# Designing a nanobody against an FHA domain-containing protein

The target is an FHA domain-containing protein from unclassified Acidobacteriota.

Target sequence, possibly a single domain: MTITITVTKGGPSSPLVYQLTQARTSIGRAGGGADIEIDDPQVSALHCAVGVTQDMVRLCDLDSANGTYLNGERVEAAELEHLTEFCLGSTWLVVTIVPKHFNVSENSI

Starting nanobody, numbered sequentially along the chain: QVQLVESGGGLVQAGGSLRLSCAASGSTSSIVKNGWYRQAPGKERELVAAIMSDGDIIYYADSVKGRFTISRDNAKNTVYLQMNSLKPEDTAVYYCAAKDKITHERYWGQGTQVTVSS

The two are predicted to dock like this:
């Protein structure tokens, strides 16, 4: 699987795209040392993590001050699917999940 | 109500190992995550490792990767932190924590002291 997180804050003017290359990727406020840094004061220094296994992408809150939201609902953990949106503070993020054979061998299908 | 009790702390030489235990009791059926935090004197409490109730490990701090391992035994309602290759910088009070998926409440243990001497 090729997994990306696109960070969109309040509009489409400068989205940032991160390809996940680790089994566990942390997300948090800029300056706090997380793997993905968000320029949003309402985001905790260590806010949530995205875990990747063979078959699953999971979002887990890391005891954030303001919570992690999926479809407007506070979650402690949730499985993510392709194009799932989630919100940290005032920042929106979108996960994309693409099977590897679509990335490499799509010409042969 | 959830009560958490840590054990296994102590004094150890650098390069040594300790295993911390966190036994949970009370109304634990809605606990979704457990974590180990530590607080050194004069510093903020920091998350060291976290594990889901299904055993999925979701976080290690960079400073402990490859040396510490979080695990759990659901039959005993106990979470462990195996600490290998200990350094003086690991000296802190270690706290276990649990998070309720329904109320979003976090529970803390009383803490256990770990002291690593050179």
């Amino acid at each position: 699987m090729t997994i990306t997180i696109t960070v969109t804050k309040g509009g489409p003017s400068s989205p940032l795209v991160y390809q996940l290359t680790q089994a566990r990727t942390s997300i948090g406020r800029a300056g706090g040392g997380a793997d993905i840094e968000i320029d949003d004061p309402q985001v905790s220094a260590l806010h949530c993590a995205v875990g990747v296994t063979q078959d699953m992408v999971r979002l887990c809150d890391l005891d954030s001050a303001n919570g992690t939201y999926l479809n407007g609902e506070r979650v402690e953990a949730a499985e993510l699917e392709h194009l799932t949106e989630f919100c940290l503070g005032s920042t929106w993020l979108v996960v994309t999940i693409v099977p590897k054979h679509f990335n490499v061998s799509e010409n042969s299908i | 109500q959830v009560q958490l009790v840590e054990s296994g702390g102590g004094l150890v030489q650098a390069g040594g190992s300790l295993r911390l235990s966190c036994a949970a009791s009370g109304s634990t059926s809605s606990i979704v995550k457990n974590g180990w935090y530590r607080q050194a004197p004069g510093k903020e409490r920091e998350l060291v490792a976290a594990i889901m109730s299904d055993g999925d490990i979701i976080y290690y701090a960079d400073s402990v990767k490859g040396r510490f391992t979080i695990s759990r035994d659901n039959a005993k309602n106990t979470v462990y932190l195996q600490m290998n290759s200990l350094k003086p910088e690991d000296t802190a009070v270690y706290y276990c924590a649990a998070k309720d998926k329904i109320t979003h409440e976090r529970y803390w243990g009383q803490g256990t002291q770990v002291t690593v001497s050179s």

The structures and binding effects described here may be plausible, but all are computed rather than measured.

## Candidate 1

Problem: Binder D54 forms a salt bridge with target R58, binder Y59 rests against target L46 and L62, and binder H104 contacts target R74 and hydrogen-bonds to E76. What does D54Q+Y59E+H104Y do?

Solution: It is predicted to bind much worse, with no reliable placement on the target. Losing a charge pair and putting an acid beside leucines are both plausible causes, but the edits cannot be separated.

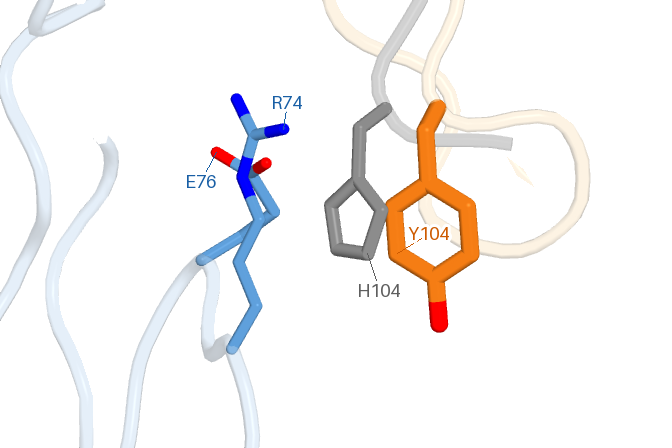
H104Y near target R74 and E76, overlaid on the parent's pose, with the old side chain gray, the new one orange and target residues blue. In every panel, a dashed line is a polar contact in that particular model; the discussion ignores those that don't recur across predictions.

## Candidate 2

Problem: Binder I58, in CDR2, touches target C60 and L62, while I102, in CDR3, has no consistent contact. How does I58V+I102V fare?

Solution: It comes out level in the prediction, so the parent sequence stays. The shorter V58 keeps C60 but loses L62, and V102 remains unengaged.

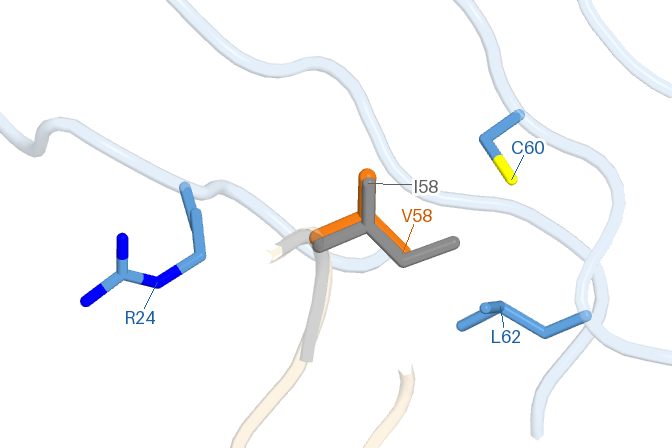
I58V with target R24, C60 and L62.

## Candidate 3

Problem: What happens with I58V alone, which shortens the binder side chain lying against target C60 and L62?

Solution: The edit is predicted to be harmless, but brings no gain and is not kept. Valine again touches only C60, suggesting that this position's contact with L62 is dispensable.

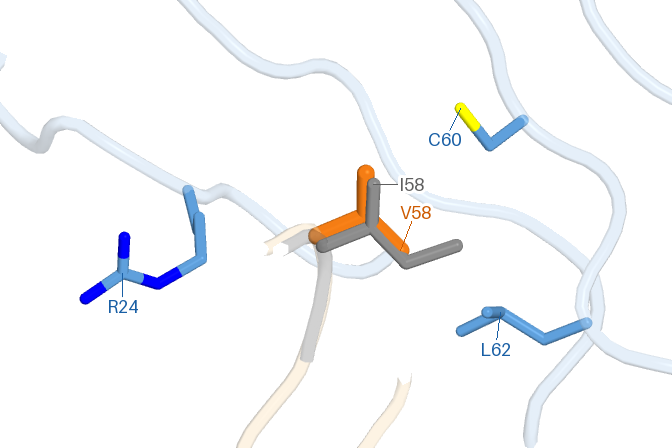
I58V beside target R24, C60 and L62.

## Candidate 4

Problem: Binder I57 grazes target R24, binder Y59 covers target L46 and L62, and binder D100 brushes target E76. What follows from I57P+Y59N+D100T?

Solution: This candidate is expected to be a far weaker binder, and its position is uncertain. Y59N is the likeliest culprit, since it replaces a large ring on a hydrophobic patch with a small polar group, although proline also constrains the backbone.

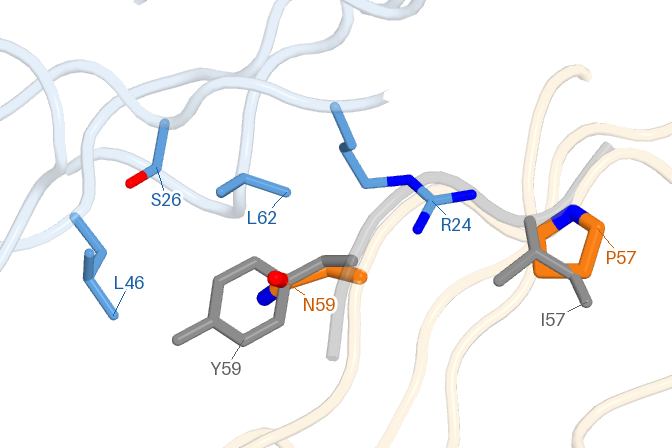
Y59N and I57P with target R24, S26, L46 and L62.

## Candidate 5

Problem: D54E+Y59S lengthens the binder acid paired with target R58 and shrinks the residue over target L46 and L62. How does it compare?

Solution: It falls far behind in the prediction, without a dependable binding geometry. Glutamate preserves the charge, so suspicion falls mainly on serine, which is probably too small to cover the leucines.

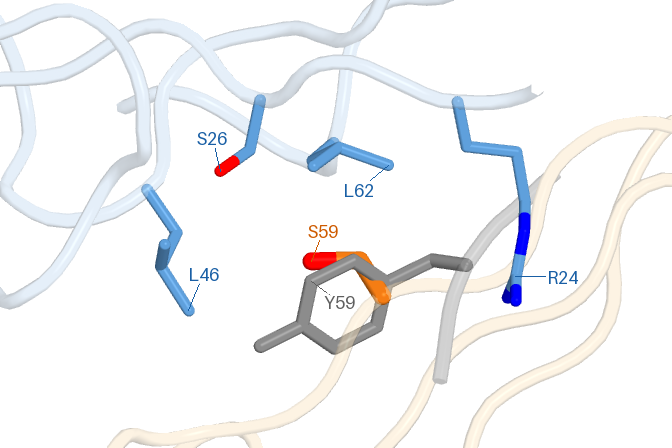
Y59S with target R24, S26, L46 and L62.

## Candidate 6

Problem: Binder D54 pairs with target R58, and binder R106, in CDR3, forms a salt bridge with target D63. What is the effect of D54S+R106K?

Solution: The combination is predicted to be very harmful. K106 keeps its salt bridge, but S54 offers R58 only a hydrogen bond. Binder Y59 gains target S26, while binder D62 comes near the like-charged target D35. The lost charge pair and this possible repulsion may explain the drop.

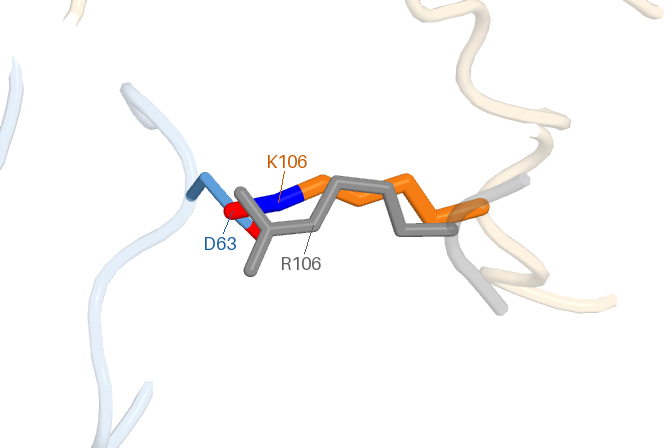
R106K with target D63.

## Candidate 7

Problem: Binder V32, in CDR1, leans on target E76, and binder Y59 on target L46 and L62. What does V32Q+Y59K bring?

Solution: Much worse binding is predicted, and no clear docking arrangement emerges. Lysine's flexible, charged chain is probably a poor substitute for a ring against leucines. The share due to V32Q is unknown.

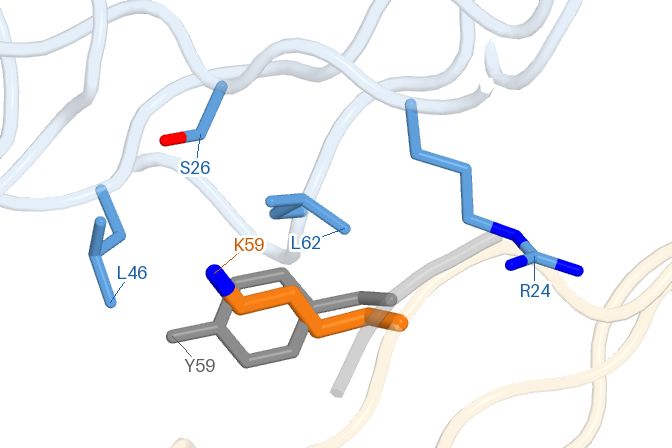
Y59K with target R24, S26, L46 and L62.

## Candidate 8

Problem: V32L+Y59N+H104Y alters the binder's contacts with target E76, with L46 and L62, and with R74 and E76, respectively. How does it perform?

Solution: It is expected to be a much weaker binder and cannot be placed with confidence. The loss of Y59 is again a shared feature, so this says little about V32L or H104Y individually.

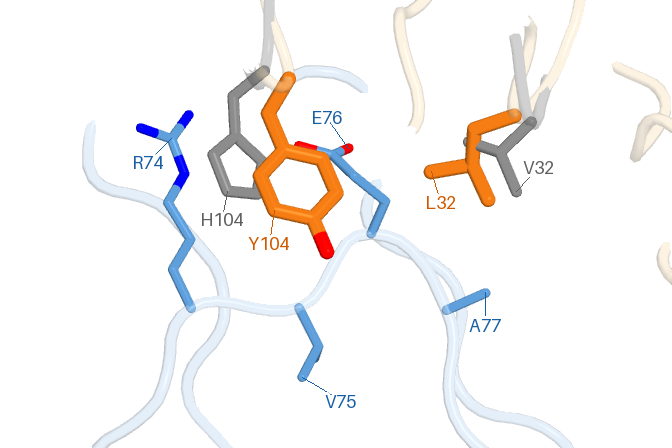
H104Y and V32L, overlaid on the parent's pose, with target R74, V75, E76 and A77.

## Candidate 9

Problem: Binder H104, in CDR3, lies against target R74 and E76 and hydrogen-bonds to the latter. What does H104K change?

Solution: It is predicted to bind worse. K104 only skims E76, and binder K33 loses its hydrogen bond to that residue's backbone. Although binder K99 is no longer near the like-charged R74, this does not compensate. Histidine's compact ring seems to fit here better than a long positive chain.

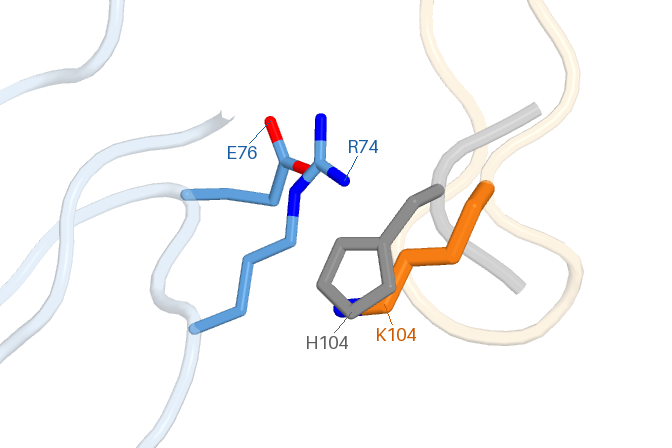
H104K with target R74 and E76.

## Candidate 10

Problem: Binder D54 and R106 form salt bridges with target R58 and D63, respectively. Where does D54N+R106K land?

Solution: It comes out behind in the prediction. K106 still pairs with D63, whereas the neutral N54 hardly reaches R58. This points to a need for negative charge at position 54, though both candidates testing that idea with Y59 intact also carry R106K.

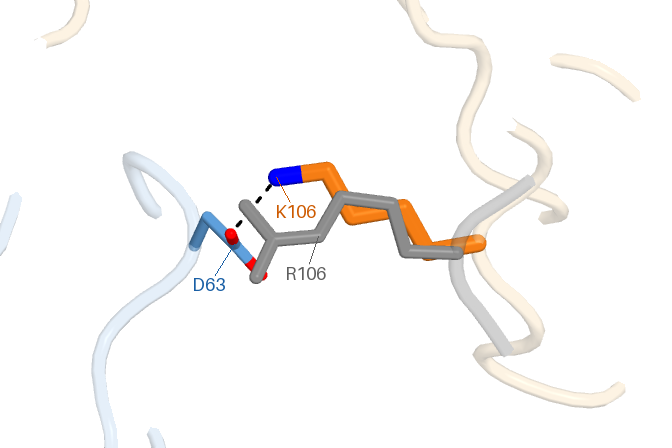
R106K beside target D63.

## Candidate 11

Problem: Binder D56, in CDR2, also forms a salt bridge with target R58. What happens when D56G removes its side chain?

Solution: The edit is predicted to be harmful. G56 has only marginal contact with R58. Removing an acid near the arginine may cost attraction, and glycine may loosen the loop.

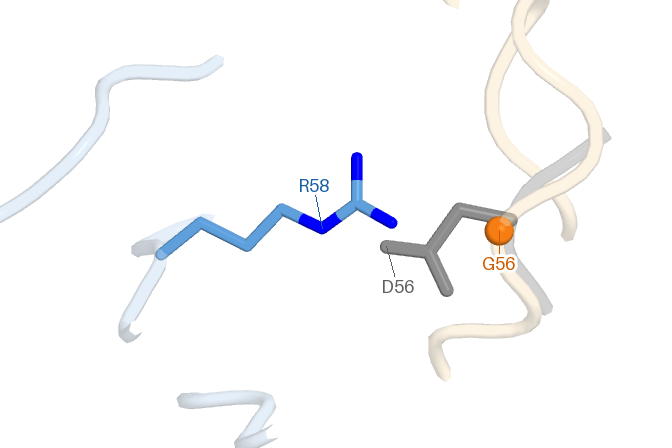
D56G with target R58.

## Candidate 12

Problem: Binder I58 touches target C60 and L62, and the adjacent Y59 touches target L46 and L62. How does I58M+Y59E fare?

Solution: It trails far behind in the prediction, with no trustworthy model of the complex. Methionine stays hydrophobic, so placing glutamate against the leucines is the more likely cause.

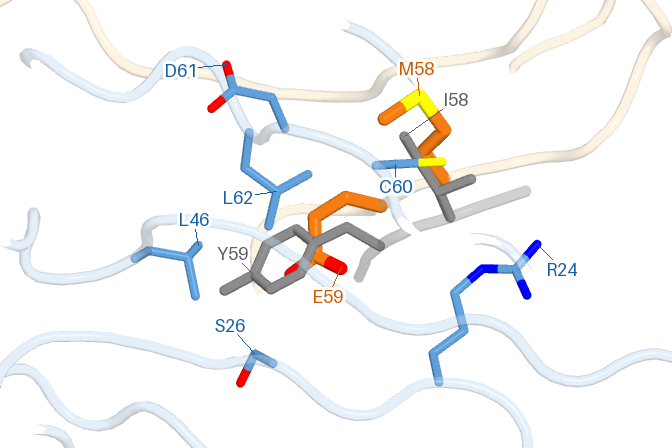
I58M and Y59E with target R24, S26, L46, C60, D61 and L62.

## Candidate 13

Problem: In the binder's CDR2, M52 contacts target C60 and A77, I57 grazes target R24, and I58 contacts target C60 and L62. What does M52F+I57P+I58V do?

Solution: It is predicted to bind better and becomes the parent sequence. F52 adds target R58 to its contacts, V58 trades L62 for A49, and P57 still just brushes R24. Binder Y59 gains target S26, and binder Y60 gains target R24. Meanwhile, binder V32 leaves target E76, and hydrogen bonds are lost from binder K33 to E76's backbone and from binder Y37 to target D63.

Broader packing across the target's strands probably outweighs these losses. I58V alone is neutral, which implicates the aromatic ring, the proline or the combination.

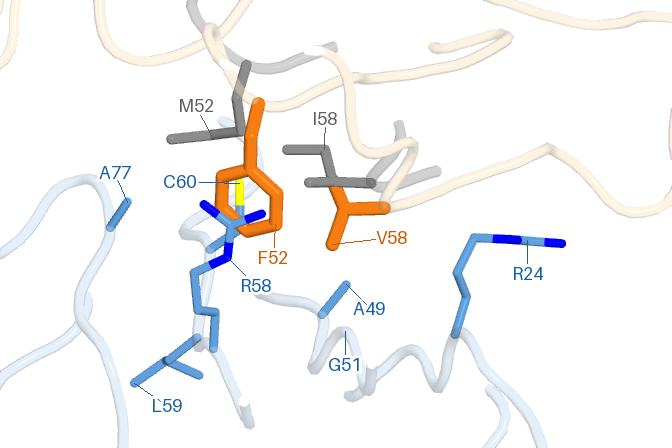
M52F and I58V with target R24, A49, G51, R58, L59, C60 and A77.

## Candidate 14

Problem: Binder D56 still pairs with target R58 in the new parent sequence. What does D56G do in this setting?

Solution: The candidate is expected to be a far weaker binder, and its placement becomes unreliable. The remodelled loop appears to depend even more on the charge or backbone restraint that glycine removes.

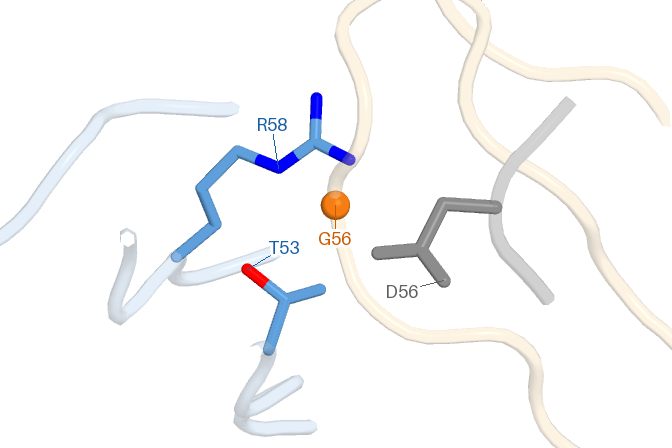
D56G, overlaid on the parent's pose, with target T53 and R58.

## Candidate 15

Problem: Binder Y59 now lies against target S26, L46 and L62. What is the effect of Y59K alone?

Solution: It is predicted to be severely harmful, leaving no well-defined complex. This isolates position 59 and supports the inference that its ring anchors the binder on the leucines, a role the polar and charged replacements seem unable to fill.

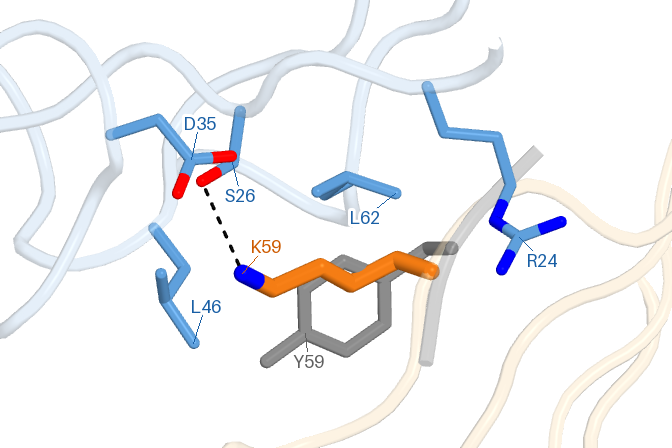
Y59K with target R24, S26, D35, L46 and L62.

## Candidate 16

Problem: Binder D56 forms a salt bridge with target R58, and binder K101, in CDR3, lightly touches target E76. How does D56E+K101R compare?

Solution: It comes out ahead in the prediction, and both edits enter the parent sequence. E56 rests against target T53 instead of pairing with R58, while R101 hydrogen-bonds to the backbone of target A77. Either could account for the gain. The salt bridge from position 56 thus looks dispensable, so glycine's cost may lie in flexibility or in losing the side chain altogether.

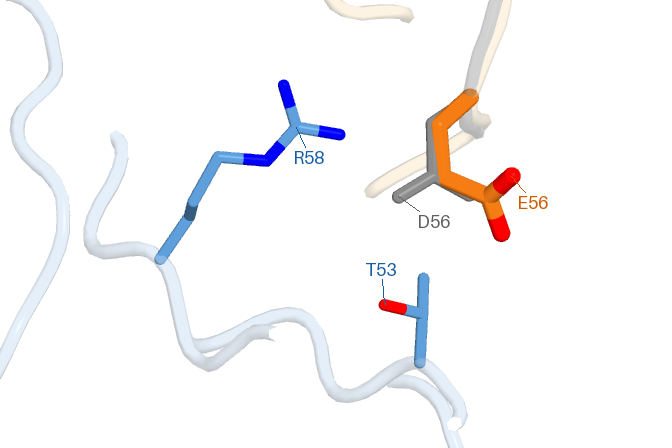
D56E with target T53 and R58.

## Candidate 17

Problem: Binder K33, in CDR1, touches target C60 and makes salt bridges and backbone hydrogen bonds with target D61 and E76. What does K33T do?

Solution: The result is expected to be a stronger binder, and the edit is kept. T33 retains only the C60 contact, while binder V32 gains target A77 and binder F52 gains target L59. A small side chain may let these neighbours settle closer and avoid the cost of stripping water from lysine's charge.

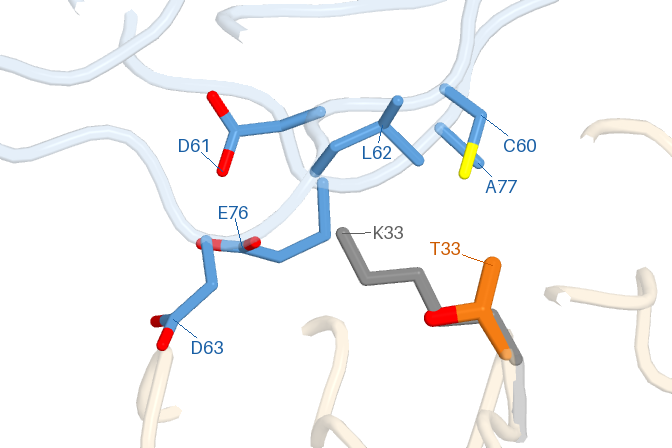
K33T with target C60, D61, L62, D63, E76 and A77.

## What this target wants from a binder

The best design carries K33T+M52F+D56E+I57P+I58V+K101R. It has a confidently modelled interface and is predicted to bind much better than the starting nanobody.

Final sequence: QVQLVESGGGLVQAGGSLRLSCAASGSTSSIVTNGWYRQAPGKERELVAAIFSDGEPVYYADSVKGRFTISRDNAKNTVYLQMNSLKPEDTAVYYCAAKDRITHERYWGQGTQVTVSS

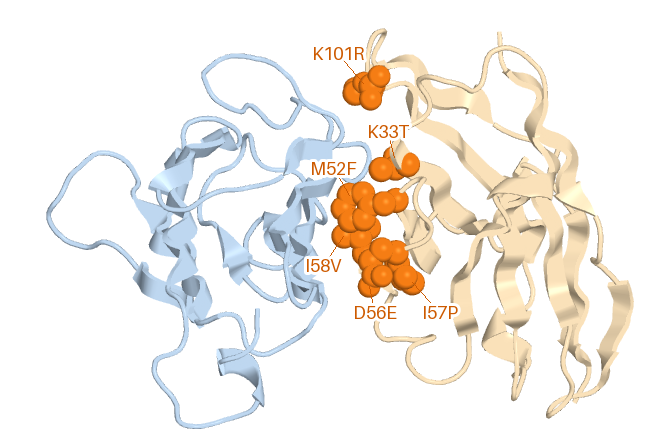
The final complex, with the target pale blue, the binder pale orange and side chains that differ from the start as orange spheres.

The predictions favor a hydrophobic centre. Binder Y59, alongside framework L47, covers target L46 and L62. Around target C60, they favor a small T33 and accommodate an aromatic F52 and a compact V58, although F52 is never tested alone.

Polar contacts flank this centre. The favored design keeps the acidic binder D54 against target R58, an acid at position 56, and binder H104 against target R74 and E76. The positive binder residues K99 and R106 pair with target D63, and K99 also pairs with E76.

The predictions argue against polar or charged replacements for Y59, glycine at 56, lysine at 104 and, less certainly, a neutral residue at 54. Salt bridges are not all worth preserving: at position 33, giving them up for closer packing improves the predicted binding.